Biochemist: The target is a nucleotidyl transferase AbiEii/AbiGii toxin family protein from Bradyrhizobium, possibly one domain of it.

Target sequence: MRFKSEQHFRMADRLSCQSINELNPKKRERLEAMARVFRRLAVNAYMATDADMKRREWSKFNVDTTLIGLIDPPSPWDSLEEWQAYAAELDEMPPSKLVRPLLERAEETIVRKKLGLL

Starting minibinder: SDEKRREAFLAAARELLPDFPEDVLKYFADVFVPLVKQGSPGAEEFAFRFFKEILGPDMTEEEARRRFREYAAL

Predicted starting complex, target first:
């Protein structure tokens, strides 16, 4: 499953690179959507091999919010531990449509770092 | 069969994403077969959202469900 996670991230990266150069807005959206889905698949494949990684019930995050005071994310080259602390801070916030993409990005970054891809 | 299911998803992907590279479309089709075969409600719902977001963004939820079931049942 670690092997599958790396494959999914590589395909997502390829699609993201293609989307940056794509002039057709509908095709760009589809490239980005496919990349986004492969990043989620990569995390899911990794979680099958790591019992300690937190599993979240994403349906709880489909709630609108007026909360504004978001914390700043770490940089991509900040440590795994800093990204894990950031995710823990986001977990202290009420679940919402605003928090969900931040947590998903943090999950993806954490898994990339655990795989040695970032 | 898995081979027939894979070929059906690949044919749908070629029709709906005709300007995507063939190796990307093949990878896409190969991802669907295990997700549908797992048979868990979570894996099947994830595979459906994947299908709708990429292949049928303009479809209604009902149309997307109908088409997804047709491909998954092969």
């Amino acid at each position: 499953m670690r092997f599958k996670s790396e494959q999914h991230f590589r395909m997502a990266d390829r699609l993201s690179c293609q989307s940056i150069n794509e002039l057709n807005p509908k095709k760009r959206e589809r490239l980005e959507a496919m990349a986004r889905v492969f990043r989620r698949l990569a995390v899911n494949a990794y979680m099958a091999t790591d019992a300690d990684m937190k599993r979240r019930e994403w349906s709880k995050f489909n709630v609108d919010t007026t909360l504004i005071g978001l914390i700043d994310p770490p940089s991509p080259w900040d440590s795994l531990e800093e990204w894990q602390a950031y995710a823990a801070e986001l977990d202290e916030m009420p679940p919402s449509k605003l928090v969900r993409p931040l947590l998903e990005r943090a999950e993806e970054t954490i898994v990339r770092k655990k795989l040695g891809l970032l | 069969s898995d081979e027939k299911r894979r070929e059906a998803f690949l044919a749908a992907a070629r029709e709906l994403l005709p300007d995507f590279p063939e190796d990307v479309l093949k990878y896409f089709a190969d991802v669907f077969v295990p997700l549908v075969k797992q048979g868990s409600p979570g894996a099947e719902e994830f595979a459906f959202r994947f299908f709708k977001e990429i292949l049928g963004p303009d479809m209604t939820e009902e149309e997307a469900r109908r088409r997804f079931r047709e491909y998954a049942a092969l």

Structural biologist: Every structure and every effect on binding here is computed by a prediction model, not measured.

Biochemist: What does the swap L35->K do in the binder's second helix?

Structural biologist: It is predicted to bind much more weakly. Binder L35 rests against the target's L41, whereas lysine only grazes it. A charged, flexible side chain is probably a poor partner for that hydrophobic spot. The starting design remains the template, the design each new candidate is built on and compared with.

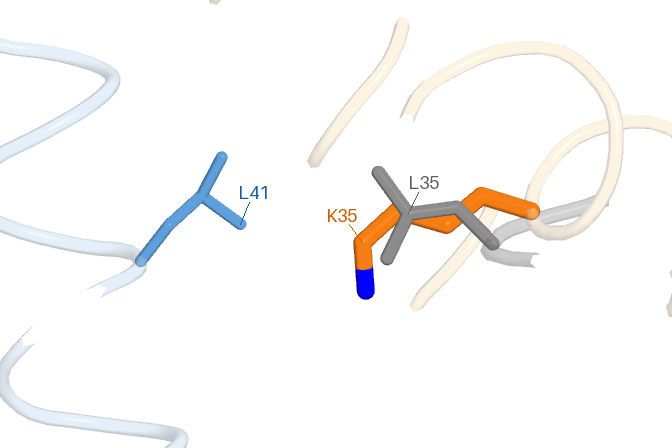
Binder swap L35->K beside target L41, with the old side chain gray, the new one orange and target residues blue. These views use one predicted model apiece and draw its polar contacts as dashes; the discussion ignores those that don't recur across predictions.

Biochemist: And L16->E/I54->A, in the first and third helices?

Structural biologist: Predicted affinity is far lower. In the template, binder L16 makes a backbone hydrogen bond to target R30, and binder I54 lies against target M34. The candidate cannot be placed reliably, so its contacts are unknown. Both swaps remove hydrophobic bulk, and either could be responsible.

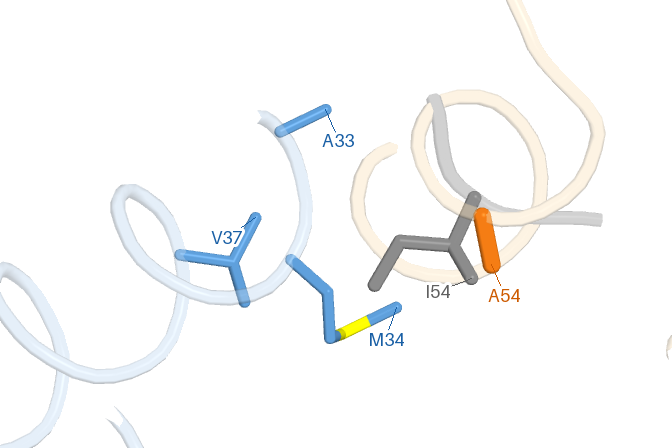
Binder swap I54->A with target A33, M34 and V37.

Biochemist: What about P21->D, in the loop before the second helix?

Structural biologist: That is predicted to bind much more tightly. The proline only brushes target R14, while aspartate forms a salt bridge with it. Binder V24 also reaches R14 now, and binder Y27 meets target Q7. Pairing an acid with that arginine plausibly helps, though replacing proline may also let the loop settle differently. This candidate becomes the template.

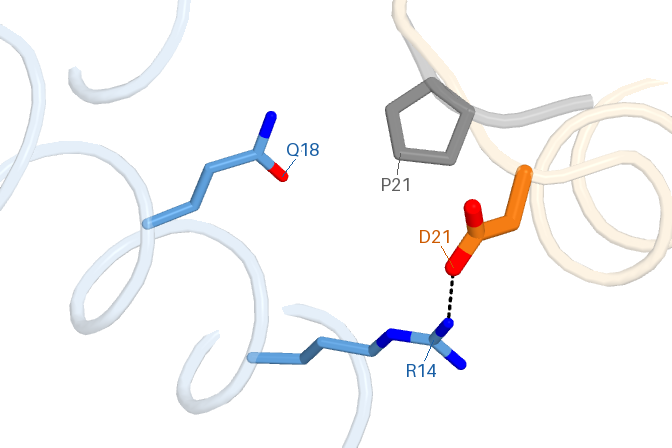
Binder swap P21->D with target R14 and Q18.

Biochemist: How does F28->I fare in the second helix?

Structural biologist: Its predicted affinity is lower. The binder's phenylalanine spans target M11 and F38, but isoleucine reaches only F38. Binder L35 also loses target L41. The position seems to need the ring's reach as well as its hydrophobicity, so F28 stays.

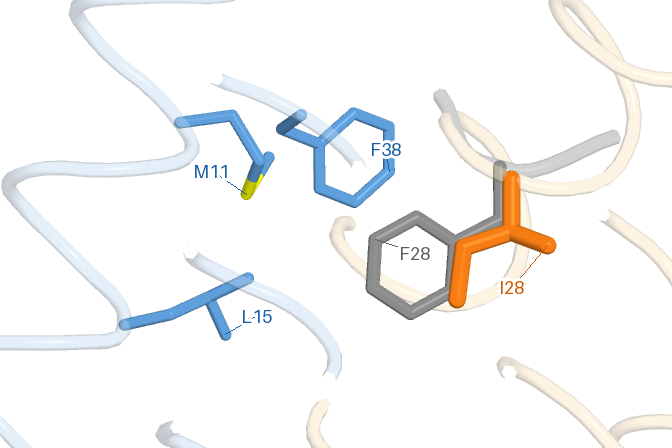
Binder swap F28->I with target M11, L15 and F38.

Biochemist: Take Y27->R/F50->M, in the second and third helices.

Structural biologist: The pair is predicted to destabilize the complex. Binder Y27 touches target F3, Q7, M11 and F38, and hydrogen-bonds to H8 and to the backbone of Q7 and H8. Arginine keeps only the contacts with M11 and F38. At binder position 50, methionine trades target F38 and L41 for V37. Losing either ring could account for the result.

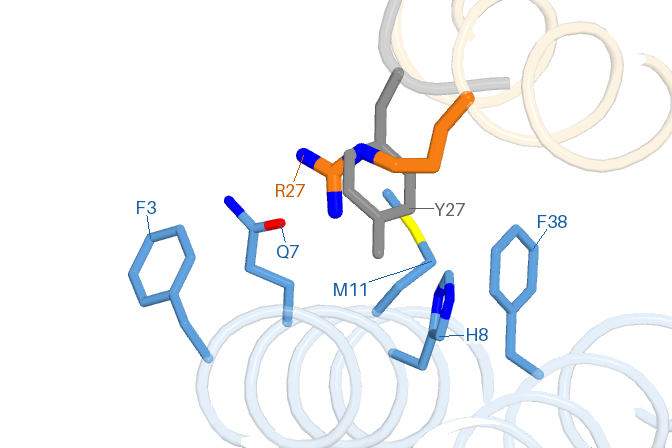
Binder swap Y27->R with target F3, Q7, H8, M11 and F38.

Biochemist: What happens with D23->E, early in the second helix?

Structural biologist: Predicted affinity is about the same. Binder D23 forms a salt bridge with target R14, while glutamate finds no lasting partner. That bridge looks dispensable, perhaps because binder D21 also pairs with R14 in the template. We keep the template as it is.

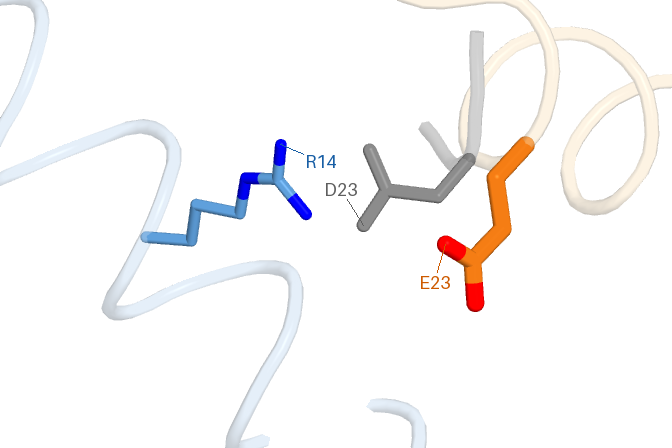
Binder swap D23->E with target R14.

Biochemist: And P57->F, in the loop after the third helix?

Structural biologist: It is predicted to bind far more weakly. Binder P57 sits against target R30, but phenylalanine makes no consistent contact, and the binder settles in a different position. Proline may supply both a compact contact and a useful loop shape, which a large ring would not reproduce.

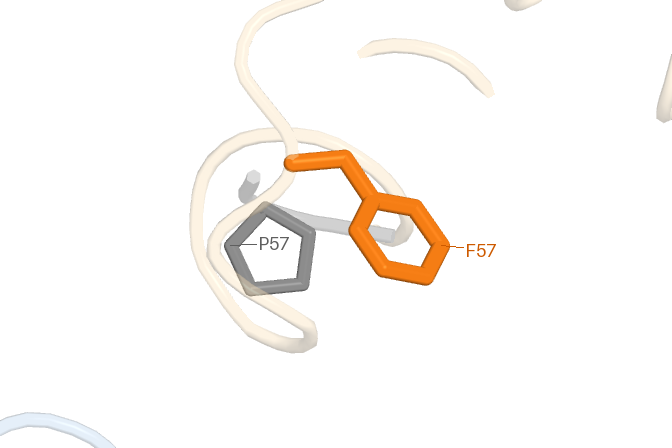
Binder swap P57->F, with the old binder laid onto the new pose and no target residue close enough to draw.

Biochemist: What does L35->I do?

Structural biologist: It is predicted to destabilize the complex greatly. Like lysine, isoleucine at binder position 35 hardly reaches target L41. It is as hydrophobic as leucine but branches nearer the backbone and is less at home in a helix, so shape appears to matter here too.

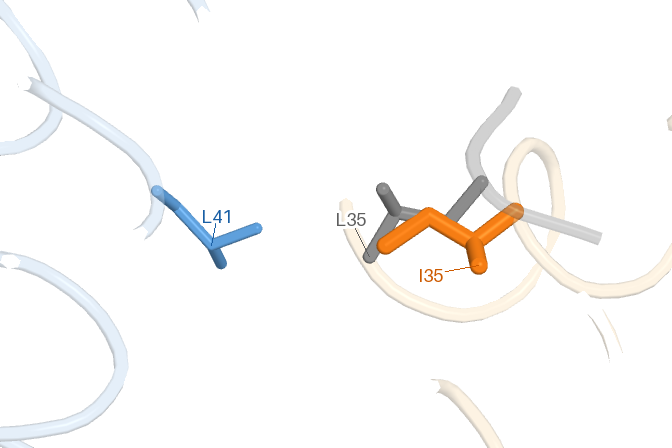
Binder swap L35->I with target L41.

Biochemist: How about D23->N?

Structural biologist: Predicted binding is essentially unchanged. The neutral amide gives up the salt bridge to target R14, while binder F28 gains target M34 and binder V31 gains target L41. As with glutamate, the interface seems able to absorb the loss. The template keeps D23.

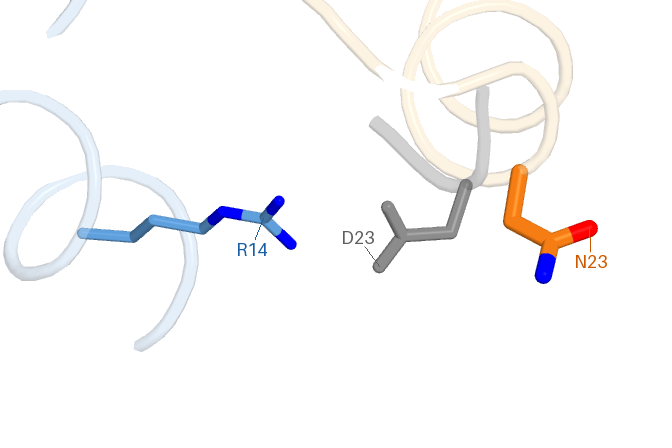
Binder swap D23->N with target R14.

Biochemist: What comes of Y27->F/F50->Y?

Structural biologist: Predicted affinity is much lower. Without its hydroxyl, binder residue 27 still touches target M11 and F38 but loses its hydrogen bonds and its contacts with F3 and Q7. With an added hydroxyl, binder residue 50 moves from target F38 and L41 to V37 and R40. The whole binder repositions. Each site may be particular about polar groups, but the swaps cannot be judged separately.

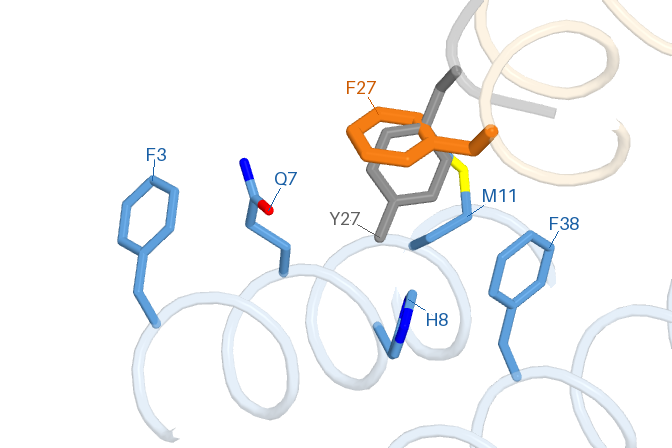
Binder swap Y27->F with target F3, Q7, H8, M11 and F38.

Biochemist: And V24->I/D30->W, both in the second helix?

Structural biologist: This candidate is predicted to bind much more weakly. Isoleucine retains the valine's contacts with target M11 and R14 and adds L15. Binder D30 lies against target F3, whereas tryptophan only skims target K4 and Q7. The binder moves, and its Y27 loses F3 too. Extra bulk at either position may disturb the fit.

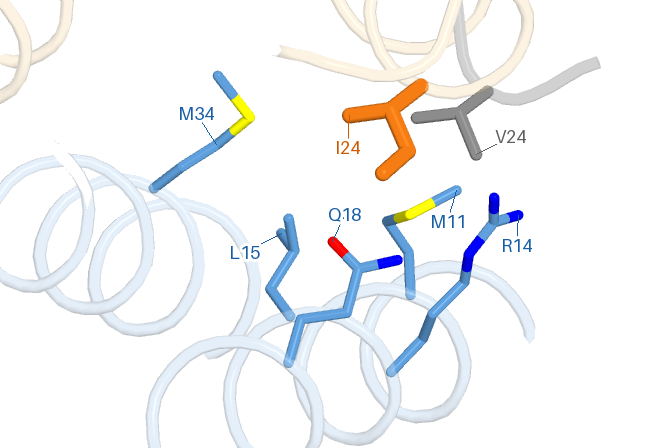
Binder swap V24->I with target M11, R14, L15, Q18 and M34.

Biochemist: What about D23->E/F50->E?

Structural biologist: Together they are predicted to destabilize the complex. Here binder E23 does keep the salt bridge to target R14. Binder E50 leaves target F38 and L41 for V37 and R40, forming a salt bridge with the arginine. Since D23->E alone makes little difference, F50->E is the likelier cause. A charge pair apparently cannot replace the ring's hydrophobic contacts.

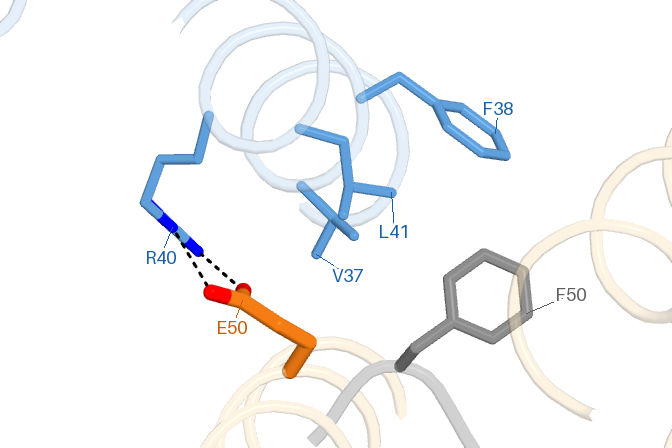
Binder swap F50->E with target V37, F38, R40 and L41.

Biochemist: How does D23->Q/L35->Y compare?

Structural biologist: Its predicted affinity is far lower. Glutamine loses the bridge to target R14, while tyrosine still touches target L41, so the contacts do not readily explain the size of the drop. The earlier single swaps at these binder positions cast suspicion on 35, but neither of the present swaps is tested alone.

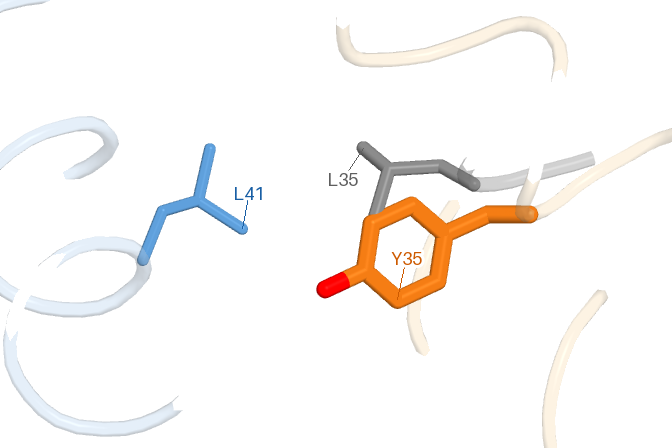
Binder swap L35->Y with target L41.

Biochemist: What does I54->W do in the third helix?

Structural biologist: It is predicted to destabilize the complex severely. Binder I54 touches target M34 and makes a backbone hydrogen bond to target R30, and tryptophan keeps only the M34 contact. Binder L35 and F50 both lose target L41, suggesting that the large ring disturbs the fit well beyond its own site.

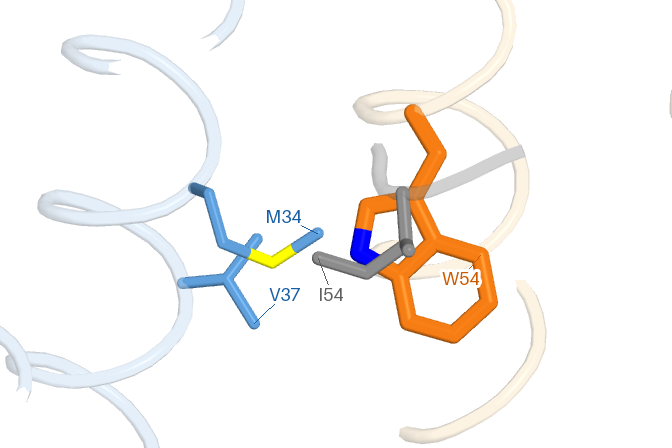
Binder swap I54->W with target M34 and V37, the old binder laid onto the new pose.

Biochemist: And P57->D?

Structural biologist: That is predicted to bind more weakly. The proline's contact with target R30 goes, and aspartate forms no persistent interaction despite its complementary charge. Binder Y27 also loses a contact with target Q7. An acid near an arginine does not guarantee a salt bridge.

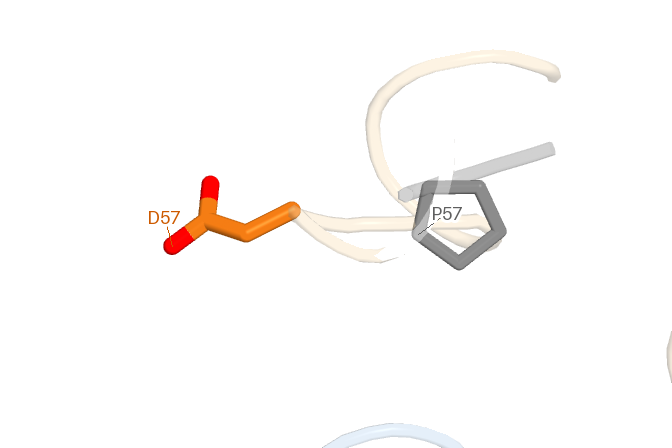
Binder swap P57->D, with the old binder laid onto the new pose and no target residue within drawing range.

Biochemist: What about P57->D/A72->V, which includes a swap in the fourth helix?

Structural biologist: Predicted affinity is roughly level with the template's. This time binder D57 lies against target R30 and forms a salt bridge, which may make up for losing proline. Neither alanine nor valine at binder position 72 steadily touches the target, so the contacts do not explain why the aspartate behaves differently. Neither swap is carried forward.

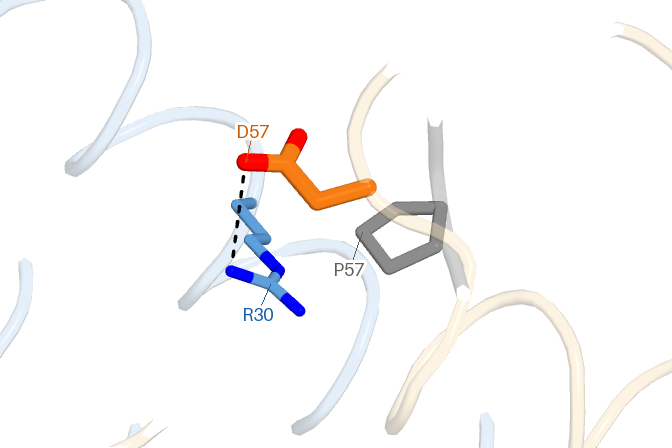
Binder swap P57->D with target R30.

Biochemist: How does V24->T/P34->H fare in the second helix?

Structural biologist: It is predicted to bind more tightly. Threonine keeps the valine's contact with target M11 and hydrogen-bonds to target R14, which suits a site between a hydrophobic and a charged residue. Binder H34 reaches target F3, where proline has no regular contact. Binder D21 and D23 both lose their salt bridges to R14, so those are not essential in this setting. Either swap could supply the gain, and both enter the template.

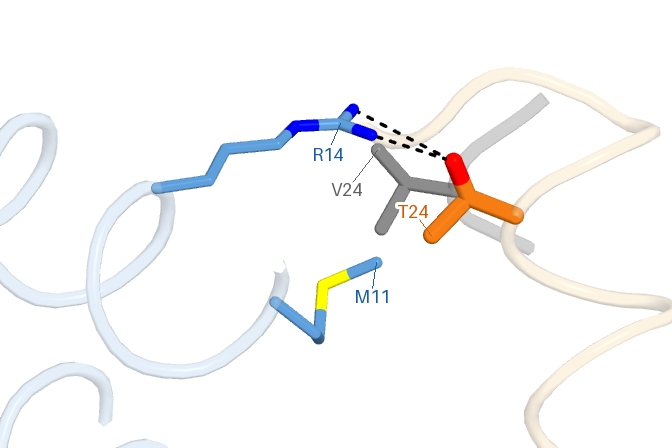
Binder swap V24->T with target M11 and R14.

Biochemist: And V31->Y/L35->F, in the same helix?

Structural biologist: Predicted affinity is much lower. In the template, binder V31 touches target F3 and L41, and binder L35 also meets L41. The candidate yields no trustworthy arrangement on the target. Aromatic rings a helical turn apart may crowd this patch, but there are no dependable new contacts to confirm that.

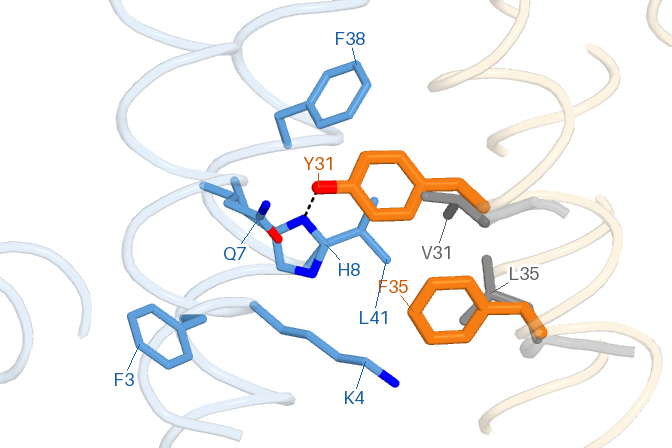
Binder swaps V31->Y/L35->F with target F3, K4, Q7, H8, F38 and L41.

Biochemist: What happens with I54->E?

Structural biologist: It is predicted to bind far more weakly. Glutamate forms a salt bridge with target R30 but gives up the isoleucine's backbone hydrogen bond to that residue and its contact with target M34. Taken with the tryptophan result, this suggests that binder position 54 needs a hydrophobic side chain of moderate size.

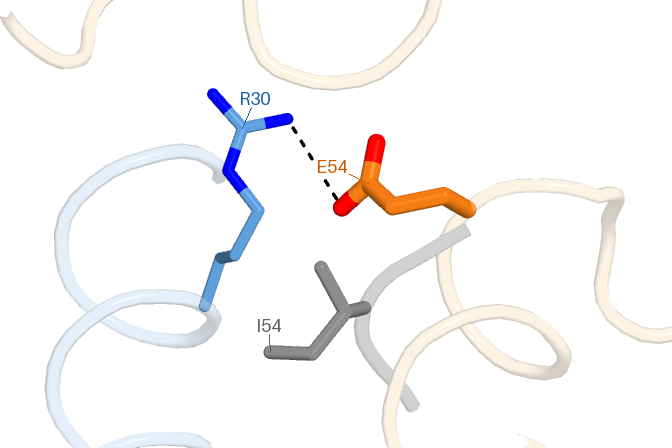
Binder swap I54->E with target R30, the old binder laid onto the new pose.

Biochemist: Which design comes out best overall?

Structural biologist: The one carrying P21->D/V24->T/P34->H. It is predicted to bind much more tightly than the starting design, and its interface is modelled with confidence.

Final sequence: SDEKRREAFLAAARELLPDFDEDTLKYFADVFVHLVKQGSPGAEEFAFRFFKEILGPDMTEEEARRRFREYAAL

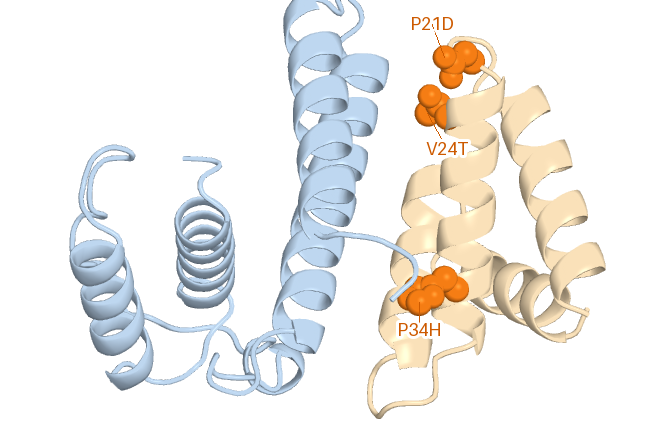
The whole final complex, with the target pale blue, the binder pale orange and the side chains that differ from the start as orange spheres.

Biochemist: So what does this target want from a binder?

Structural biologist: The predictions favor closely fitted hydrophobic side chains over the target's M11, M34, V37, F38 and L41. On the binder, that means phenylalanine at 28, leucine at 35 and isoleucine at 54. They also favor keeping Y27, with its hydrogen bond to target H8, along with V31 and F50, although those are changed only in paired swaps.

Around that core, they favor small polar residues facing target R14: aspartate at binder position 21, and threonine at 24 together with histidine at 34, which reaches target F3. Binder position 23 tolerates glutamate or asparagine, while proline is the safest choice at 57, beside target R30.

They argue against extra bulk at binder position 54, against reshaping L35 even conservatively, and against trading the hydrophobic contacts of F50 or I54 for salt bridges.